Interviewer: The target is universal stress protein UspA from Rhodobacterales: MFKSILLALDINDPDGAVRCTKAAVEMVTSQGASLHILNVVPDDGMAIVSASLKADHNETAVEASRAALRAWAQSNVPPELGPQLHVARGKIYDQILKTARKLNVDAIVVGAHNPELKDYLLGSNAARVARHAKQSVFVIR

The starting minibinder is: SKMEKLKKIYVDMIKEIAKKAGDLDSKELDKLVAKKASRYFKKAKEAGLNVDEEKLAALASYVMNFNPSFEMQMKLLPKVMDN

Folding the sequences together gives this model.
């Protein structure tokens, strides 16, 4: 039985995000669990990324992520579930584990995404989370 | 073309890192990325490509830690060349 579930959402992979959200909603609904949703944005210290993305984009990334996450929840999560929304900056693997520990969740739902590179990047963050998390991990294909 | 060669070298590098990444914490992954970027920088140099080793490592680190779309990766890939 799970009482608290963390969904790690990648808004840059909308098809995977839909599948992960549906899975998390079903788990939460069937078990009466609470739902936390996390999106991780990159640190603005990545020079090669900063050169390709404008600095103001990086400065608003957290605000943009919060707005996108709120809209996502309104569109994809029944409001009676009352999901708690979180945005973190940093590396995806680190922030998923850190947030799961901070919130003391029972399970983590992650996508095995990157469909264009799935042959060699498939599930690298999901595999790392599954290997190192103390919580149950559900990898959604 | 030079870009086709660079793309192949890059993809091979990412595949090799990805195969090992699942076992690694962040510090171990950083070390692996640096090691593989150095090796593939040498391969690129032998193929006649002017690649910046530091930028190649930074791109690999970004890809492994933030899982950007392939479109974004291809947008960034030319930037690892010195010219």

Designer: All structures and binding effects here are computed rather than measured, so they may be mistaken.

Interviewer: Do the binder mutations A58L and S61N together improve or worsen binding?

Designer: Neither; the prediction looks neutral, so the starting design remains our reference. In helix 3, A58 rests against the target's I48, and S61 grazes its M46. The candidate has no reliable placement, leaving its new contacts unknown.

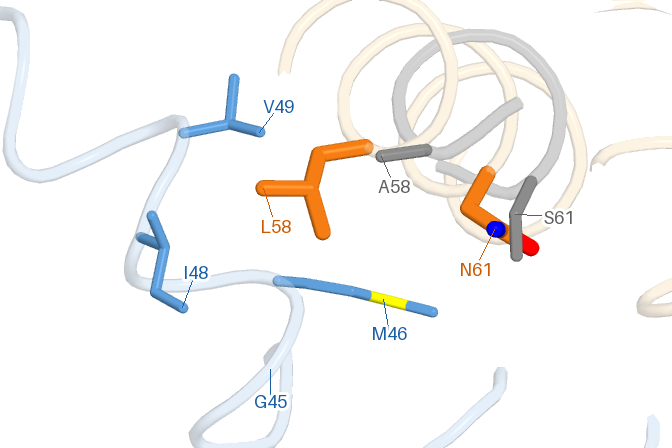
A58L and S61N near target M46 and I48, with old side chains gray, new ones orange and target residues blue. Only one of the repeated predictions is pictured each time, with dashes for its possible hydrogen bonds; only those that persist from model to model count as bonds in the text.

Interviewer: Up, down or flat: how does L24S affect binding?

Designer: Flat, as modelled, so leucine stays. Either residue at this loop position hydrogen-bonds to the target's R128 through the binder's backbone.

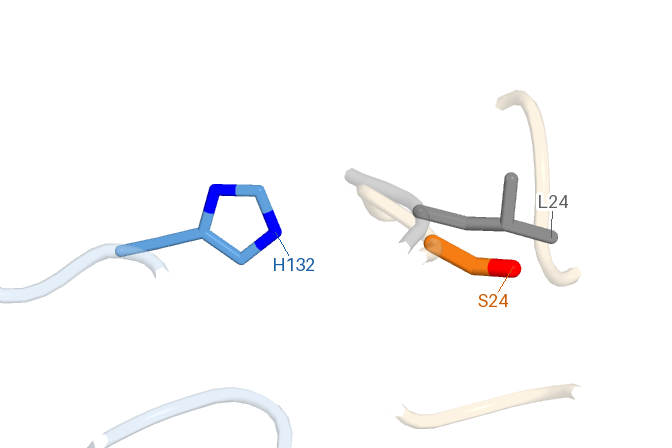
L24S beside target H132.

Interviewer: Does A18D undermine what the reference already does well?

Designer: No, it is predicted to build on it, and becomes the reference. Alanine in helix 1 only brushes the target's Y120 and L121. Aspartate hydrogen-bonds to target S124 and its backbone, plausibly because a carboxylate suits the exposed amides at a helix's start. The binder's D23 also gains a backbone hydrogen bond to target H132.

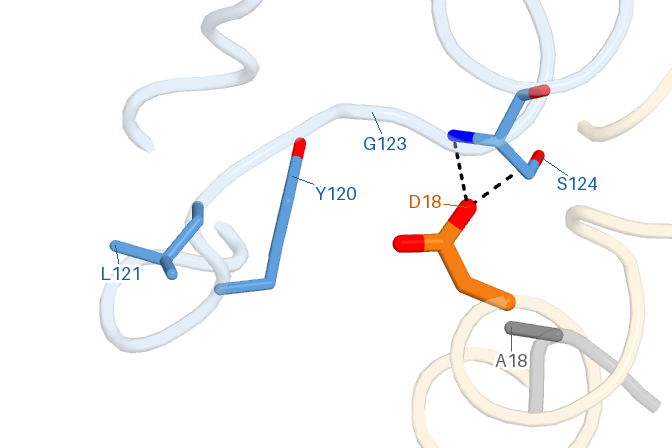
A18D with target Y120, L121, G123 and S124.

Interviewer: Will D18I with F66Y let the binder engage more strongly?

Designer: No, less strongly in the prediction. Isoleucine trades the bonds to target S124 for nonpolar contact with Y120 and L121. In helix 3, tyrosine keeps phenylalanine's contacts with target P42, G90 and K91, adds V41 and M46, and hydrogen-bonds to the D43 and G90 backbones. The loss at position 18 may outweigh those additions, but the pair doesn't isolate it.

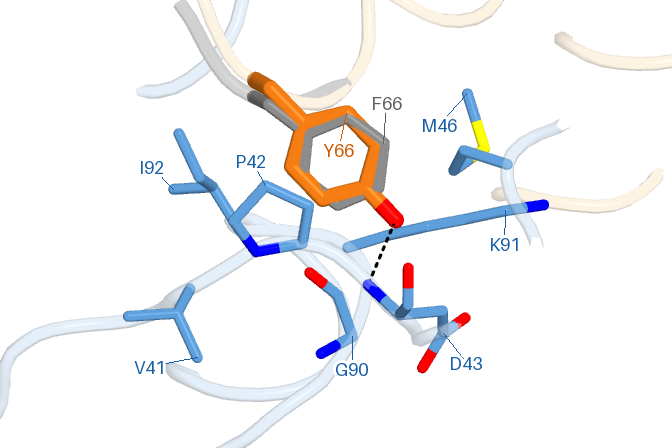
F66Y among target P42, D43, M46, G90 and K91.

Interviewer: Describe the change in predicted affinity from F66N.

Designer: It rises, and this candidate becomes the reference. Phenylalanine lies against the target's P42, G90 and K91; asparagine still touches P42 and hydrogen-bonds to the G90 backbone. A compact polar group may suit these loops better than a ring. The binder's I14 and F70 also pick up contact with target L121.

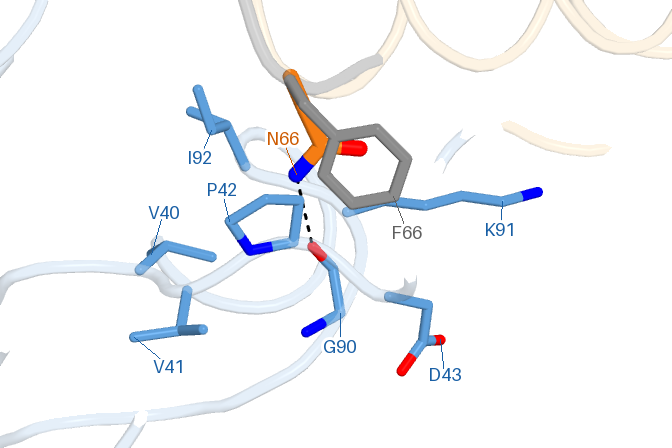
F66N with target P42, G90 and K91.

Interviewer: Does L59R with N66F improve or worsen binding?

Designer: It greatly worsens predicted binding. In helix 3, L59 has no consistent partner, while arginine reaches the target's I48. Phenylalanine touches more of the target but gives up the G90 hydrogen bond. Also lost are the binder's D30 salt bridge to target K91, its Y62 contact with target P42, and its M64 backbone bond to target N125. Undoing F66N probably contributes, though arginine may too.

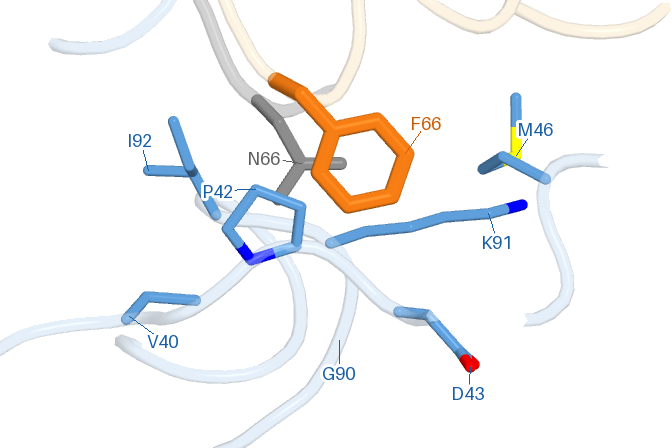
N66F with target P42, D43, G90 and K91.

Interviewer: Up, down or flat for D25W?

Designer: Far down, by prediction. The loop residue D25 only skims the target's Y93, R128 and H132, and the candidate can't be placed reliably, so the contacts don't explain the drop.

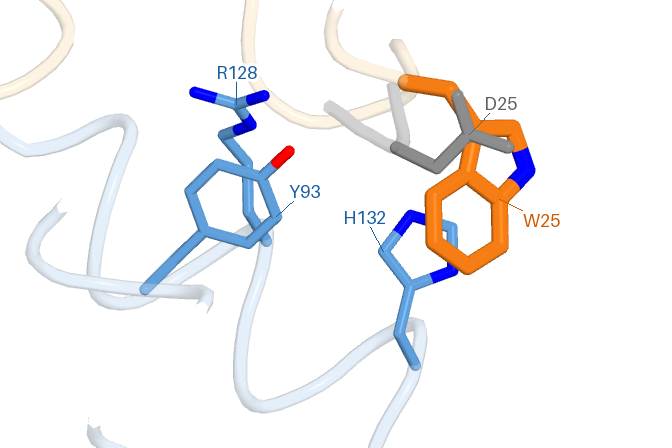
D25W near target Y93, R128 and H132.

Interviewer: Does D18I alone undermine the reference?

Designer: Yes, it severely undermines computed binding. D18 now touches the target's L122 and hydrogen-bonds to S124 and the backbones of G123 and S124. Isoleucine can't make those bonds and leans on target L121, which the binder's I14 and F70 no longer reach, although F70 gains target E116. This suggests that nonpolar contact is a poor substitute for the polar anchor.

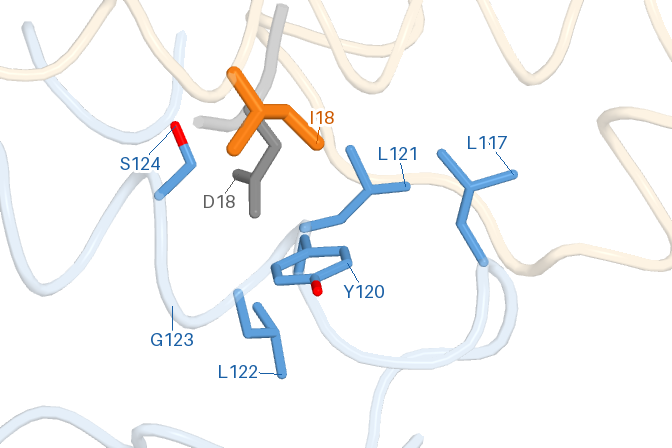
D18I beside target L121, L122, G123 and S124.

Interviewer: Will L24D make the binder engage more strongly?

Designer: No, it is expected to engage far less strongly. Leucine's backbone bonds to the target's R128, while the candidate has no dependable arrangement. Another acid between the binder's D23 and D25 might distort the loop through repulsion.

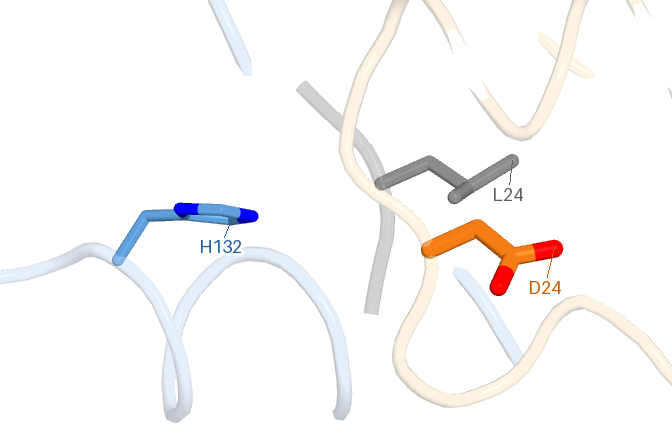
L24D beside target H132.

Interviewer: How does predicted affinity change with L24W?

Designer: It falls steeply. The backbone bond to target R128 survives, and the binder's N66 gains a hydrogen bond to the target's D43 backbone. But binder D23 loses contacts with target R131 and H132, and binder M64 loses its bond to target N125. The bulky ring may displace the loop.

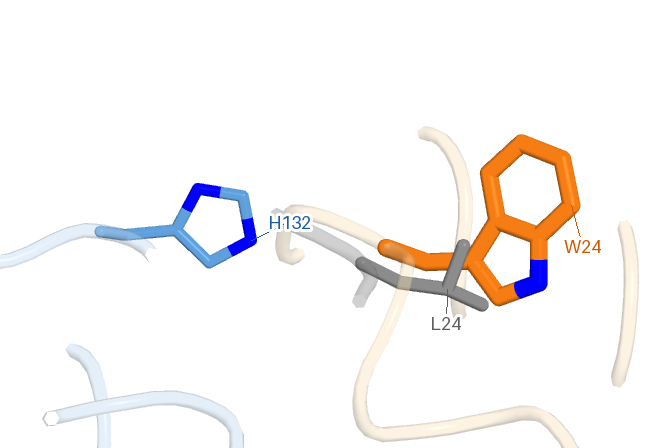
L24W beside target H132.

Interviewer: Do D23E and S26R improve or worsen binding?

Designer: They worsen it sharply in the prediction. D23 forms a salt bridge with the target's R131 and a backbone bond to its H132, while S26 in helix 2 hydrogen-bonds to target D94. Longer side chains could upset that spacing, but the new geometry is uncertain and neither mutation can be singled out.

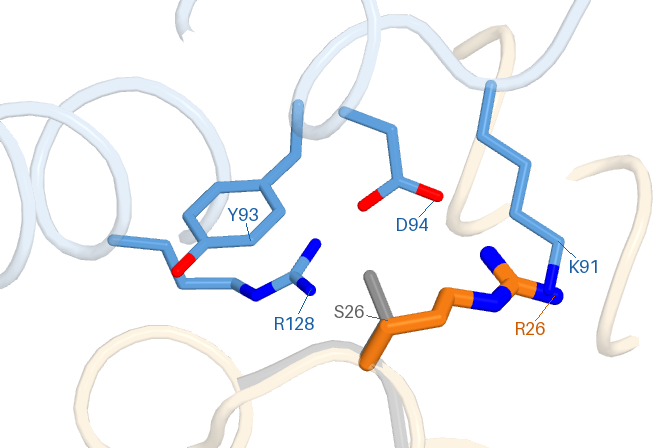
S26R laid onto the earlier design's pose, near target K91, Y93, D94 and R128.

Interviewer: Up, down or flat for D18I with D23E?

Designer: Far down in computed binding, with no trustworthy placement. The pair alters the residues holding the target's G123, S124 and R131. D18I alone already has a large predicted cost, so this says little about D23E.

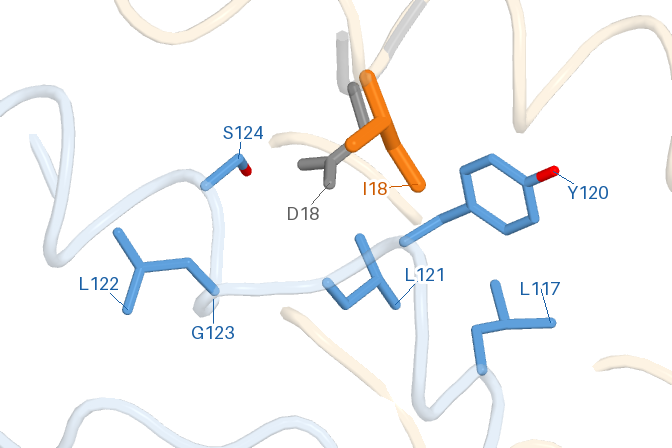
D18I with target Y120, L122, G123 and S124.

Interviewer: Does G22Q undermine the reference's strengths?

Designer: No, it is predicted to build on them, and is carried forward. Glycine at the end of helix 1 hardly meets the target. Glutamine settles against the target's S124 and A127 and bonds to R128 backbone to backbone, probably filling unused space. Elsewhere, the binder's N66, N67 and L76 gain contacts with target M46, H113 and L53 respectively, while its F70 leaves target L121.

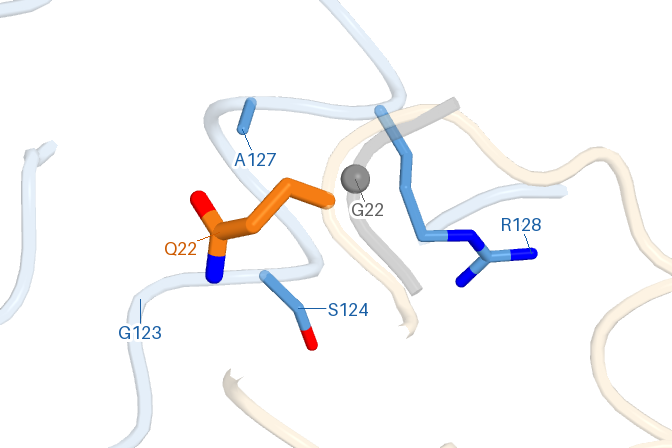
G22Q with target S124, A127 and R128.

Interviewer: Will D18H let the binder engage more strongly?

Designer: No, far less strongly, as modelled, and its placement is unresolved. Histidine is larger than aspartate and lacks its negative charge, so it probably can't reproduce the bonds to the target's G123 and S124.

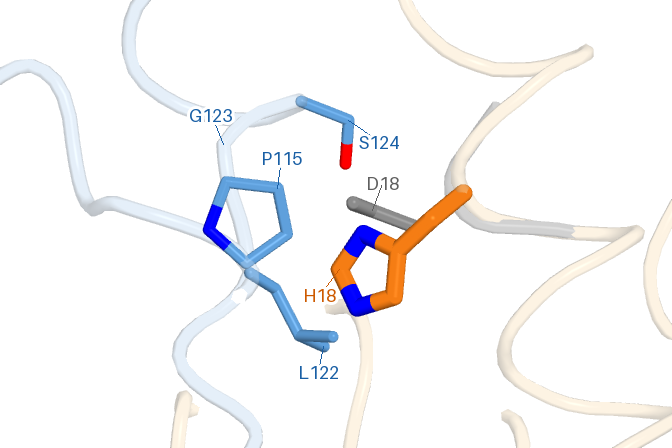
D18H laid onto the earlier design's pose, near target L122, G123 and S124.

Interviewer: Describe what D30T does to predicted affinity.

Designer: It falls a long way. D30 in helix 2 pairs with the target's positively charged K91. The new contacts are uncertain, but neutral threonine can't form that salt bridge, a likely cause.

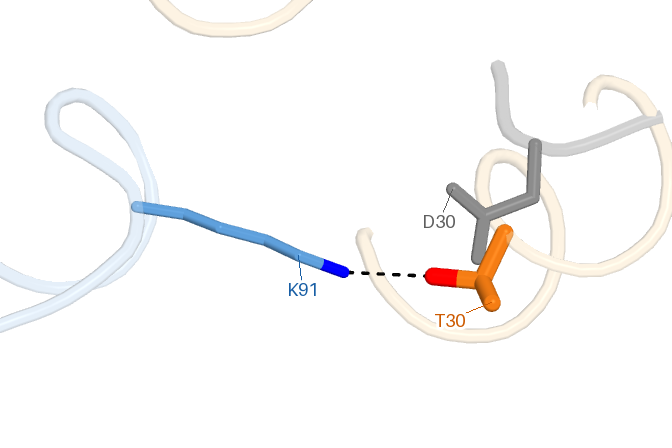
D30T beside target K91.

Interviewer: Does L76R improve or worsen binding?

Designer: It is predicted to worsen it greatly. L76 in helix 4 sits against the target's V49 and L53. The candidate has no convincing placement, but a charge would presumably suit that hydrophobic patch poorly.

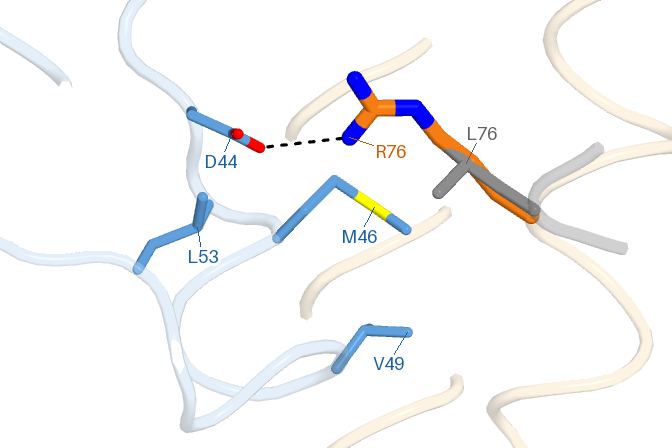
L76R near target M46, V49 and L53.

Interviewer: Up, down or flat for M72E with L76I?

Designer: Up, by prediction, so both helix 4 mutations join the reference. Glutamate touches the target's L53, as methionine does, while isoleucine moves position 76 from target V49 and L53 to I48. The branched side chain may fit better there, but neither mutation can take the credit alone. The binder's N66 also loses contact with target M46.

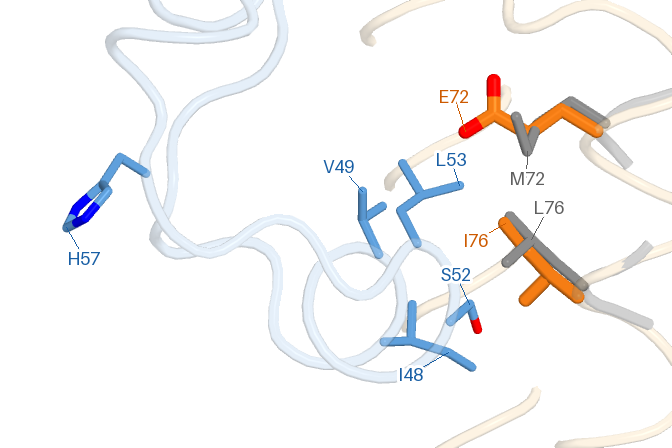
M72E and L76I with target I48, V49 and L53.

Interviewer: Does D25F undermine the reference?

Designer: Yes, predicted binding suffers badly. Aspartate's contact with target Y93, R128 and H132 is faint, and phenylalanine's is unknown, so contacts offer no explanation. As with tryptophan, an aromatic ring may disturb the loop's shape.

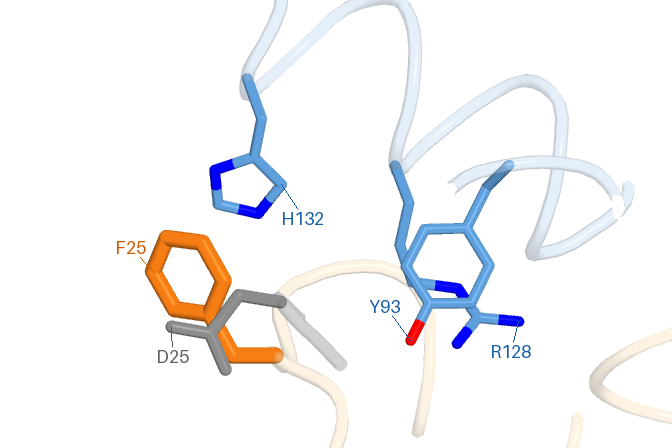
D25F near target Y93, R128 and H132.

Interviewer: Will A21S let the binder engage more strongly?

Designer: No, it is expected to engage much less strongly, so alanine stays. A21 in helix 1 only grazes the target's S124 and R128, and the candidate can't be positioned with confidence. The contacts leave this unexplained.

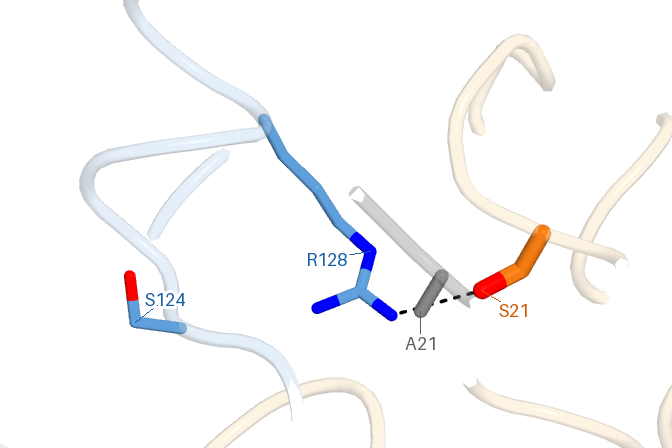
A21S near target S124 and R128.

Interviewer: Which design comes out best overall?

Designer: The one carrying A18D, G22Q, F66N, M72E and L76I. It is predicted to bind far better than the start, with a confidently modelled interface. Its sequence is: SKMEKLKKIYVDMIKEIDKKAQDLDSKELDKLVAKKASRYFKKAKEAGLNVDEEKLAALASYVMNNNPSFEEQMKILPKVMDN

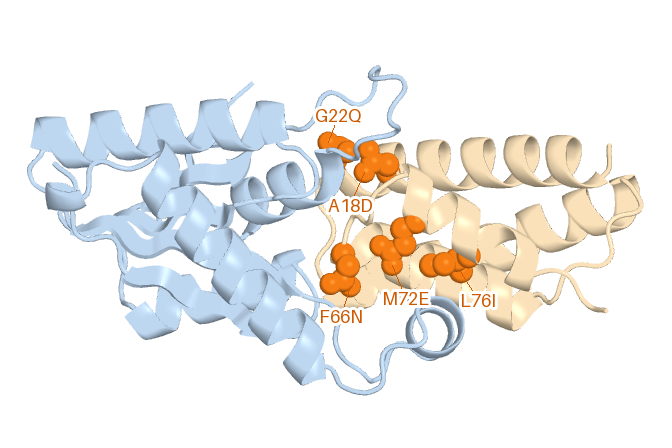
The final complex, with the target pale blue, the binder pale orange and side chains that differ from the start as orange spheres.

Interviewer: What does this target want from a binder?

Designer: The predictions favor compact polar side chains facing its exposed backbone: aspartate at binder position 18 for target G123 and S124, and asparagine at 66 for target G90. They also favor glutamine at 22 against target S124 and A127, and aspartate at 30 opposite target K91. The binder's D23, L24, S26 and N65 add hydrogen bonds to target H132, R128, D94 and I92 respectively.

Around those anchors, the favored design covers hydrophobic patches. The binder's Y62 and I76 meet the target's M46, I48 and V49, with binder E72 against target L53. The binder's V11, I14, K15, M64 and F70 cover target Y120 and L122.

On the binder, the predictions argue against isoleucine or histidine at 18, serine at 21, aspartate or tryptophan at 24, aromatic rings at 25, threonine at 30 and arginine at 76.